Designing a helical minibinder for a Bacillus MarR family regulator

The target was a transcriptional regulator of the MarR family from Bacillus, a family of DNA-binding proteins that typically form dimers. The site lay mainly along its C-terminal helices, where leucines, isoleucines and phenylalanines are interspersed with polar and charged residues.

Target sequence: MATRTILFHQAAAQSLGLFPTDLKSADILNEAGPMTAGELGKKTGLSTGSVTALIDRLEKAGYVMRKKDPEDKRRVIIVPLTAGKANVKQLFSSLSRSTISLCRQYKEEELQLIFDFLGKATDMMEDELEKLK

Starting binder: SSDDEDEEIIILLIFFFGDIINELEDLAKQNPSIFKLALKLAKKQFKFTTKAYEVFKEGNSETRRVIKRLMYVNLLILAFLMAIIESSSN

The starting binder had 90 residues in three helices. Its second and third helices lay against the target between F92 and L132, while its first reached earlier parts of the target chain, including R4, F8, L81 and V88. Binding was never measured, and every structure and outcome here was computed. Each round mutated the best design so far, called the reference, and was compared with it.

Round 1. The first mutation was S to I at position 33, in the binder's second helix, where serine hydrogen-bonded to target E108 and Q112. It was predicted to be tolerated, and the reference stayed. Isoleucine has no hydroxyl and only grazed those residues, so the hydrogen bonds probably contributed little.

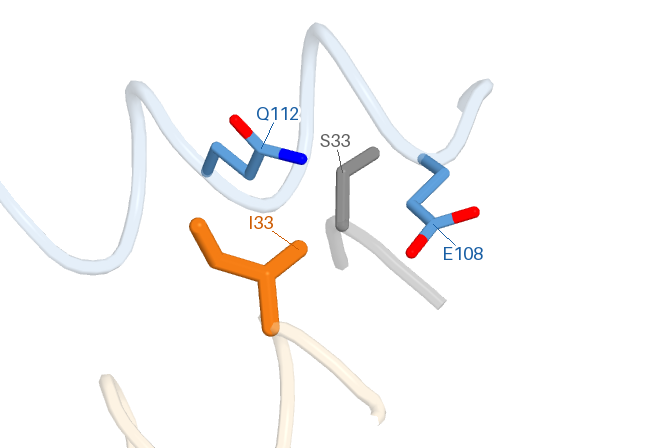
S to I at binder position 33 beside target E108 and Q112, with the old side chain gray, the new one orange and target residues blue. These views use one predicted model apiece and draw its polar contacts as dashes; the text goes by what most predictions agree on, which may be fewer bonds.

Round 2. Four mutations came together: D to E at position 19, E to Q at 23, A to G at 38 and A to V at 83. Binder D19 brushed target R4, and E23 formed a salt bridge with it. Binder A38 sat against target F115, and A83 against T99 and I100. The set was predicted to be damaging and was dropped. The complex could not be modelled reliably, leaving no new contacts to interpret. A lost charge, a helix-loosening glycine or a crowded valine could each have contributed.

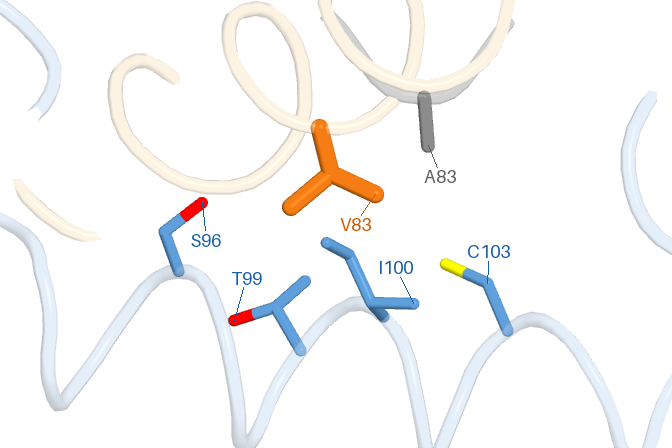
A to V at binder position 83, with target S96, T99, I100 and C103.

Round 3. In the first helix, L to V at position 12 shortened a side chain resting on target G84, K85 and V88. Predicted affinity held steady, and leucine was retained. Valine reached the same residues, suggesting that the extra length was unnecessary.

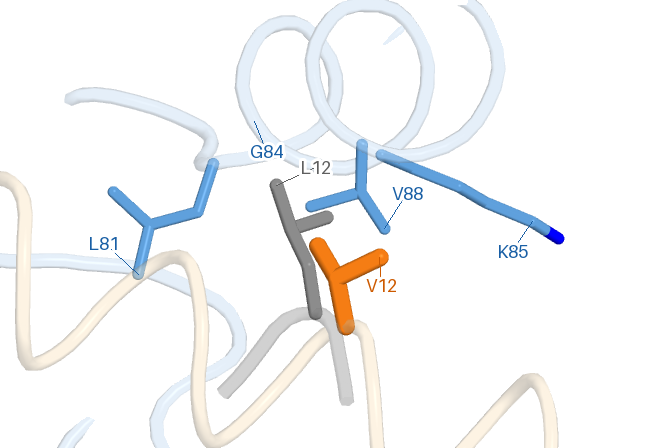
L to V at binder position 12, with target L81, G84, K85 and V88.

Round 4. This round combined F to W at position 15, D to E at 19, K to H at 44 and V to M at 66. Binder F15 touched target F8, D19 grazed R4, and V66 met L132. Binder K44 lay across target G119 and T122 and paired with D123. Predicted affinity fell, so none was kept. Tryptophan contacted target Y63 instead, E19 had no lasting partner, and methionine stayed on L132. Histidine touched T122 and hydrogen-bonded to D123 but, being mostly uncharged, did not replace the salt bridge. That loss was a plausible cause, though it was not isolated.

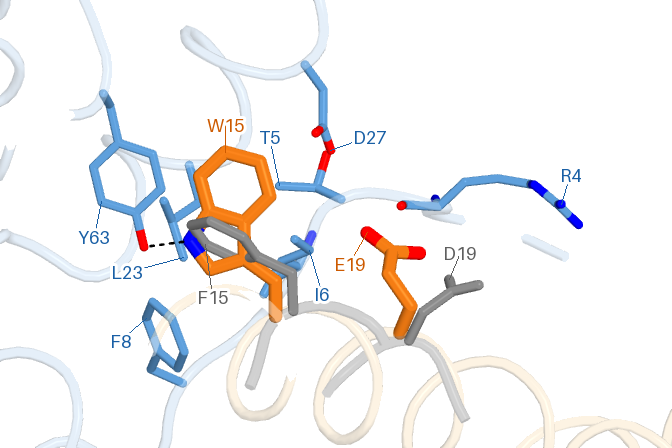
F to W at binder position 15 and D to E at 19, with target residues including R4, F8 and Y63.

Round 5. The mutation A to F at position 52 enlarged a second-helix residue that faced target L129. It was predicted to be damaging and was discarded. Phenylalanine still touched L129, but binder I67 lost that contact, and binder F48 replaced K44 against target T122. The ring probably took more room than was available and disturbed its neighbours.

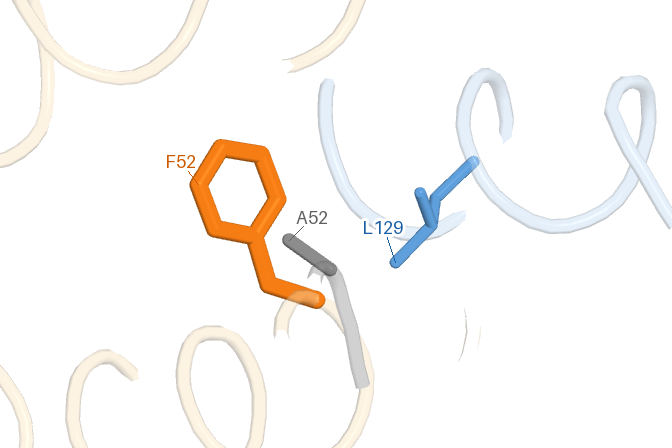
A to F at binder position 52, with target L129.

Round 6. In the third helix, I to V at position 84 trimmed a side chain lying against target F115. The prediction was essentially unchanged, as was the reference. Valine maintained the contact, so either branched hydrophobic residue appeared adequate.

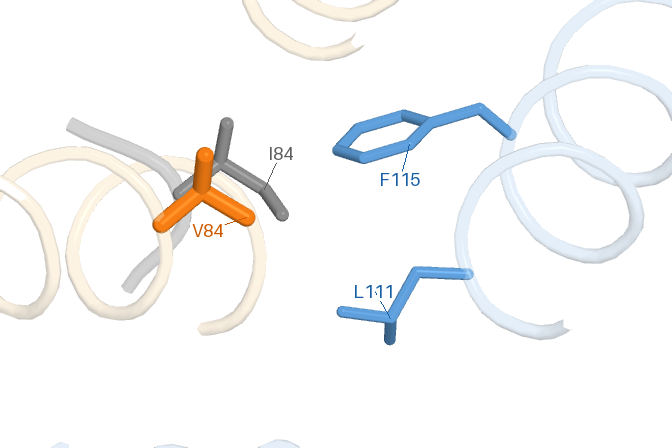
I to V at binder position 84, with target L111 and F115.

Round 7. Near the end of the third helix, S to I at position 87 replaced a serine with no consistent target contact. Predicted affinity rose, and this design became the reference. Isoleucine settled against target I100, C103 and R104, while binder I84 gained a contact with L111. The larger, nonpolar side chain probably covered surface that serine had left open, extending the hydrophobic interface.

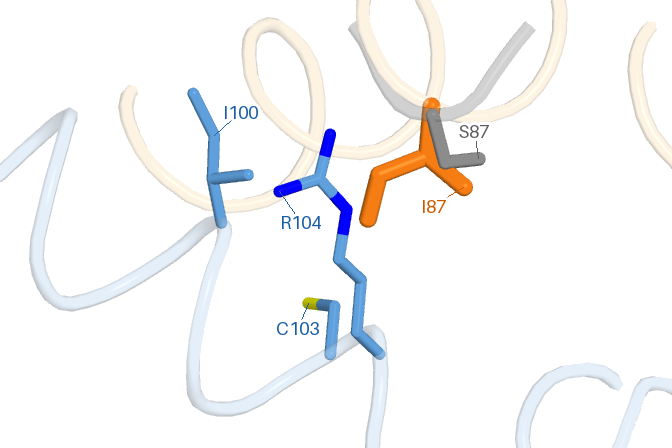
S to I at binder position 87, with target I100, C103 and R104.

Round 8. The mutations were L to V at position 12, K to R at 43, F to Y at 46 and V to I at 66. Binder L12 touched target G84, K85 and V88, V66 touched L132, and the other two had no regular partner. The combination was predicted to be tolerated but was not adopted. Positions 12 and 66 kept their partners, and 43 and 46 gained none. The binder moved, adding first-helix contacts with target M65 and L7 while losing some with F115, L129 and L132, changes that may have cancelled out.

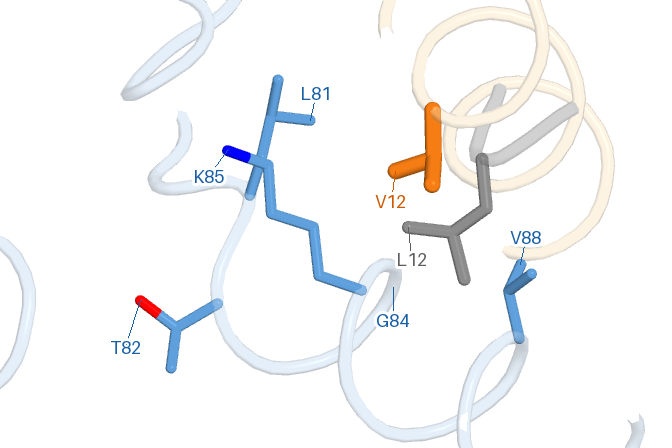
L to V at binder position 12, with target L81, T82, G84, K85 and V88.

Round 9. Next came K to Y at position 57, a second-helix lysine that did not consistently reach the target. Predicted affinity stayed level, and the reference remained. Tyrosine found no partner either, which probably explained the indifference.

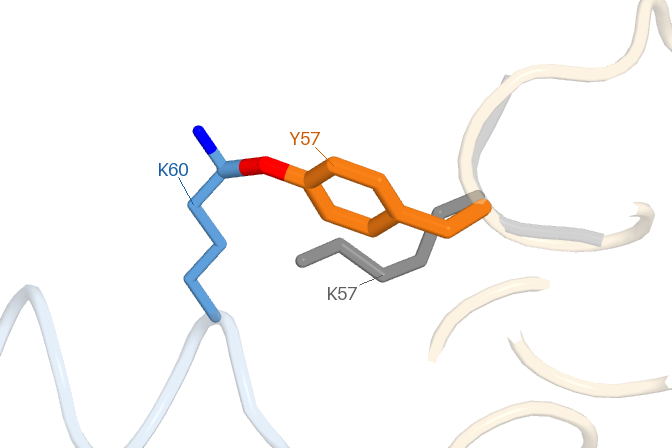
K to Y at binder position 57 with target K60, the old binder overlaid on the new pose.

Round 10. This set comprised F to L at position 16, F to M at 48, A to P at 79 and E to Q at 86. Binder F16 touched target K85 and V88, and F48 covered M125, E126 and L129. Binder A79 met target L95 and T99, and E86 met I100. The set was predicted to be damaging and was rejected. All four positions kept their partners, with L16 adding K89 and M48 adding T122. Elsewhere some contacts formed, while others with target F115, L129 and L132 disappeared. Proline was the natural suspect because it breaks helical backbone hydrogen bonding, but it was not tried alone.

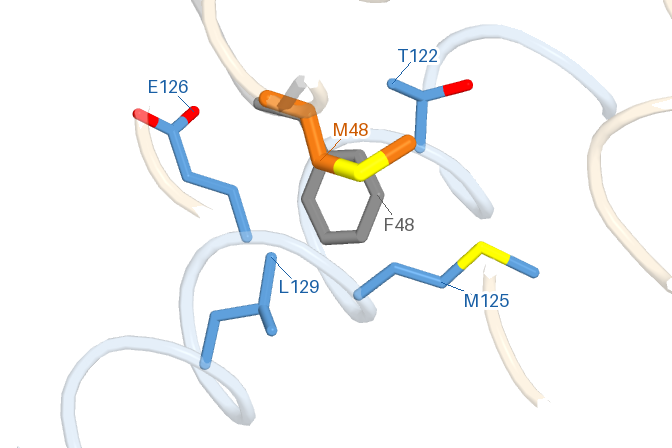
F to M at binder position 48, with target T122, M125, E126 and L129.

Round 11. The mutation E to L at position 8 replaced a first-helix glutamate that, in the current reference, hydrogen-bonded to the backbone of target G84. It was predicted to be tolerated and was not carried forward. Leucine leaned on target M65 instead, apparently an even trade of a polar contact for a nonpolar one.

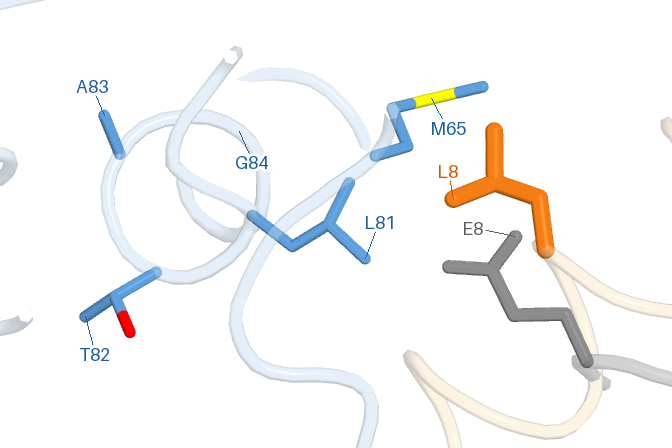
E to L at binder position 8, with target residues including M65, L81 and G84.

Round 12. The unpartnered binder lysine was changed again, with K to R at position 57. Predicted affinity neither rose nor fell appreciably, so lysine stayed. Arginine hydrogen-bonded to the backbone of target K60, while binder I67 lost touch with L129. With lysine, tyrosine and arginine faring alike, position 57 seemed to matter little.

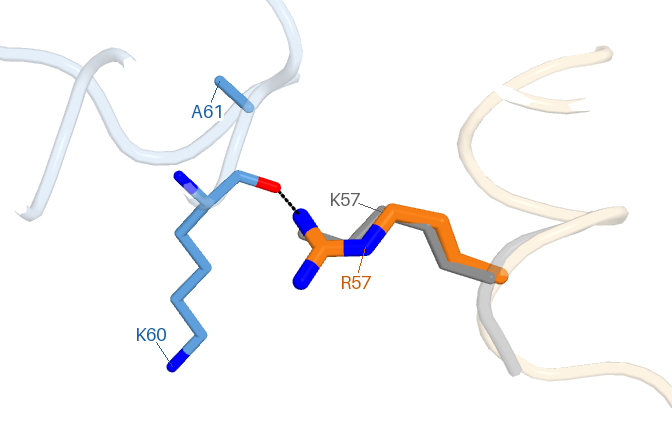
K to R at binder position 57 with target K60 and A61, the old binder overlaid on the new pose.

Round 13. The round joined E to Y at position 7, F to L at 15, E to D at 25 and I to V at 67. In the reference, binder E7 and E25 had no stable partners, F15 touched target L81, and I67 touched L129 and L132. The group was predicted to be tolerated, leaving the reference in place. Tyrosine remained unengaged, L15 met target Y63, and D25 formed a salt bridge with R4. The shorter V67 only skimmed its leucines, so gains and losses may have balanced.

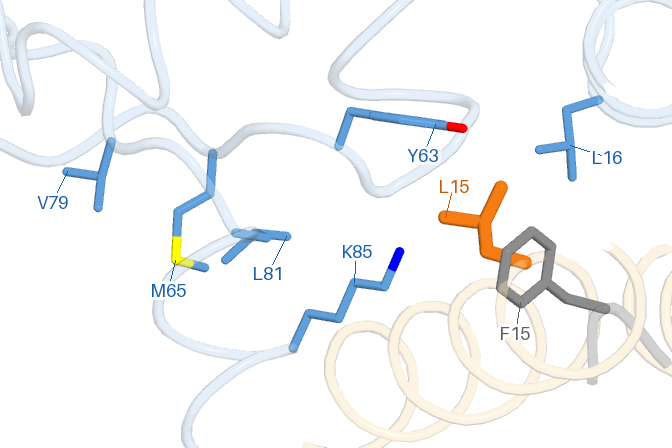
F to L at binder position 15, with target residues including Y63, M65 and L81.

Round 14. In the third helix, L to F at position 75 altered a residue lying against target F92. Predicted affinity was about the same, and leucine was kept. The binder repositioned, and the new ring made no persistent target contact. The contacts did not explain why this cost nothing.

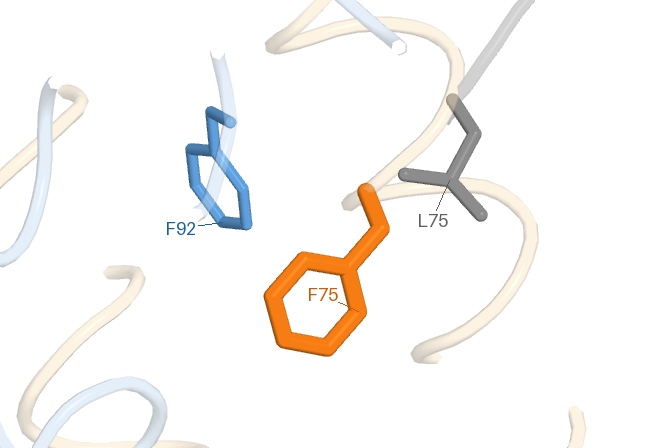
L to F at binder position 75, with target F92.

Round 15. The mutations were F to E at position 15, F to E at 16, Q to N at 45 and K to R at 47. Binder F15 touched target L81, and F16 touched K85 and V88. Binder Q45 hydrogen-bonded to target T122, and K47 by now only brushed E126. The set was predicted to be advantageous and became the reference. The binder settled differently, with neither glutamate holding a target contact. Asparagine kept the hydrogen bond and also nestled against T122, while arginine formed a salt bridge with E126. Firmer polar contacts on the second helix may have helped, as may releasing the first helix, but no single mutation could be credited.

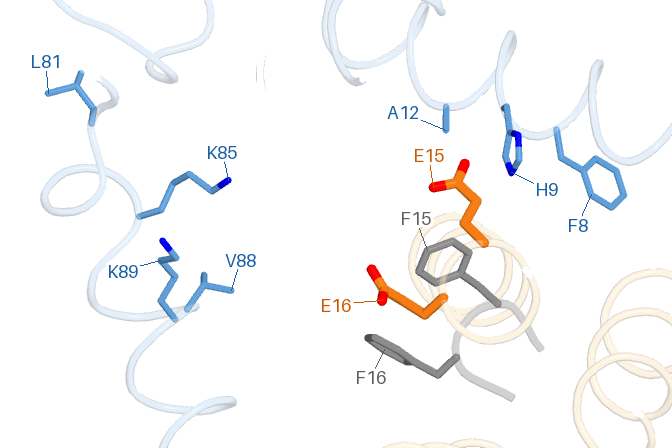
F to E at binder positions 15 and 16, with target residues including F8, L81, K85 and V88.

Round 16. The mutation F to L at position 48 removed a binder ring spanning target M125, E126 and L129. It was predicted to be tolerated, without displacing the reference. Leucine touched T122, M125 and E126 but not L129, which binder I67 also lost, while binder K51 gained a salt bridge with E126. An aromatic ring therefore seemed optional here.

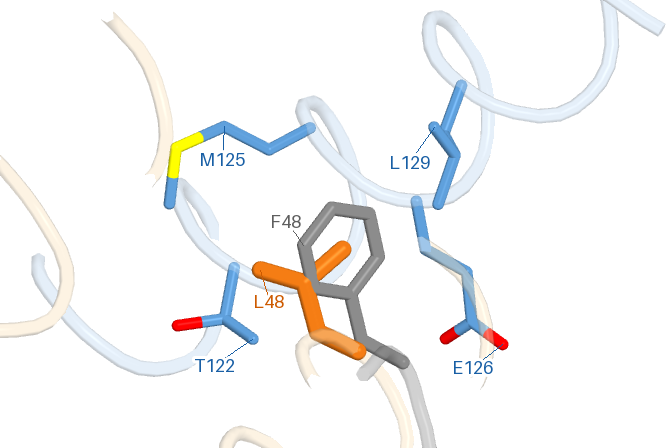
F to L at binder position 48, with target T122, M125, E126 and L129.

Round 17. The mutation A to S at position 52 added a hydroxyl to the binder residue facing target L129. Predicted affinity was little changed, and alanine remained. Serine preserved the contact. Set beside the phenylalanine result, this suggested that size mattered more than polarity at this position.

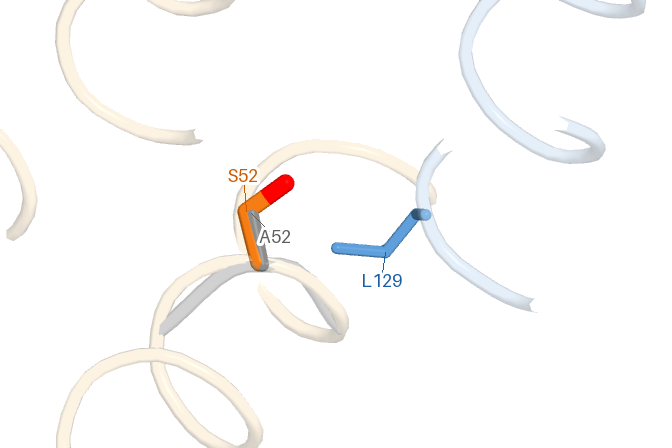
A to S at binder position 52 with target L129, the old binder overlaid on the new pose.

The best design overall came from round 15. It carried I87 from round 7 together with E15, E16, N45 and R47, and was predicted to bind far better than the start, through a confidently modelled interface.

Final binder: SSDDEDEEIIILLIEEFGDIINELEDLAKQNPSIFKLALKLAKKNFRFTTKAYEVFKEGNSETRRVIKRLMYVNLLILAFLMAIIEISSN

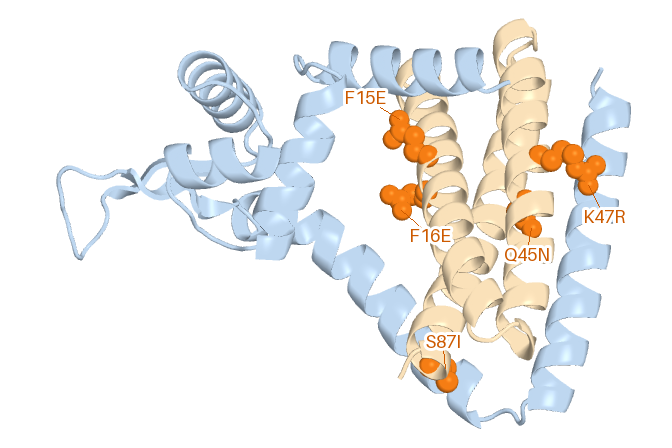
The whole final complex, with the target pale blue, the binder pale orange and side chains that differ from the start as orange spheres.

The predictions favored two binder helices along the target's C-terminal region, and the first helix ended with no consistent contacts. Nonpolar side chains made most of the interface. Binder I34, L37, A38, L41, F80 and I84 surrounded target F115, while L75, L78 and M82 covered F92. Binder F48, V55, T63, V66, I67, L70 and V73 lined target M125, L129 and L132. Many of these were never varied, so their importance rested on modelled contacts alone. The clearest single preference was for hydrophobic isoleucine over serine at binder position 87, against target I100, C103 and R104. Positions 48 and 84 accepted somewhat smaller hydrophobic residues.

Along the polar edge, the favored design placed positive side chains at binder positions 44 and 47, opposite target D123 and E126, and a hydrogen-bonding amide at 45 beside T122. The predictions argued against bulk at binder position 52, where alanine or serine fitted. More tentatively, since these appeared only in groups, they discouraged glycine at 38, histidine at 44, proline at 79 and valine at 83. Changes at binder positions 8, 12, 33 and 57 offered no predicted gain.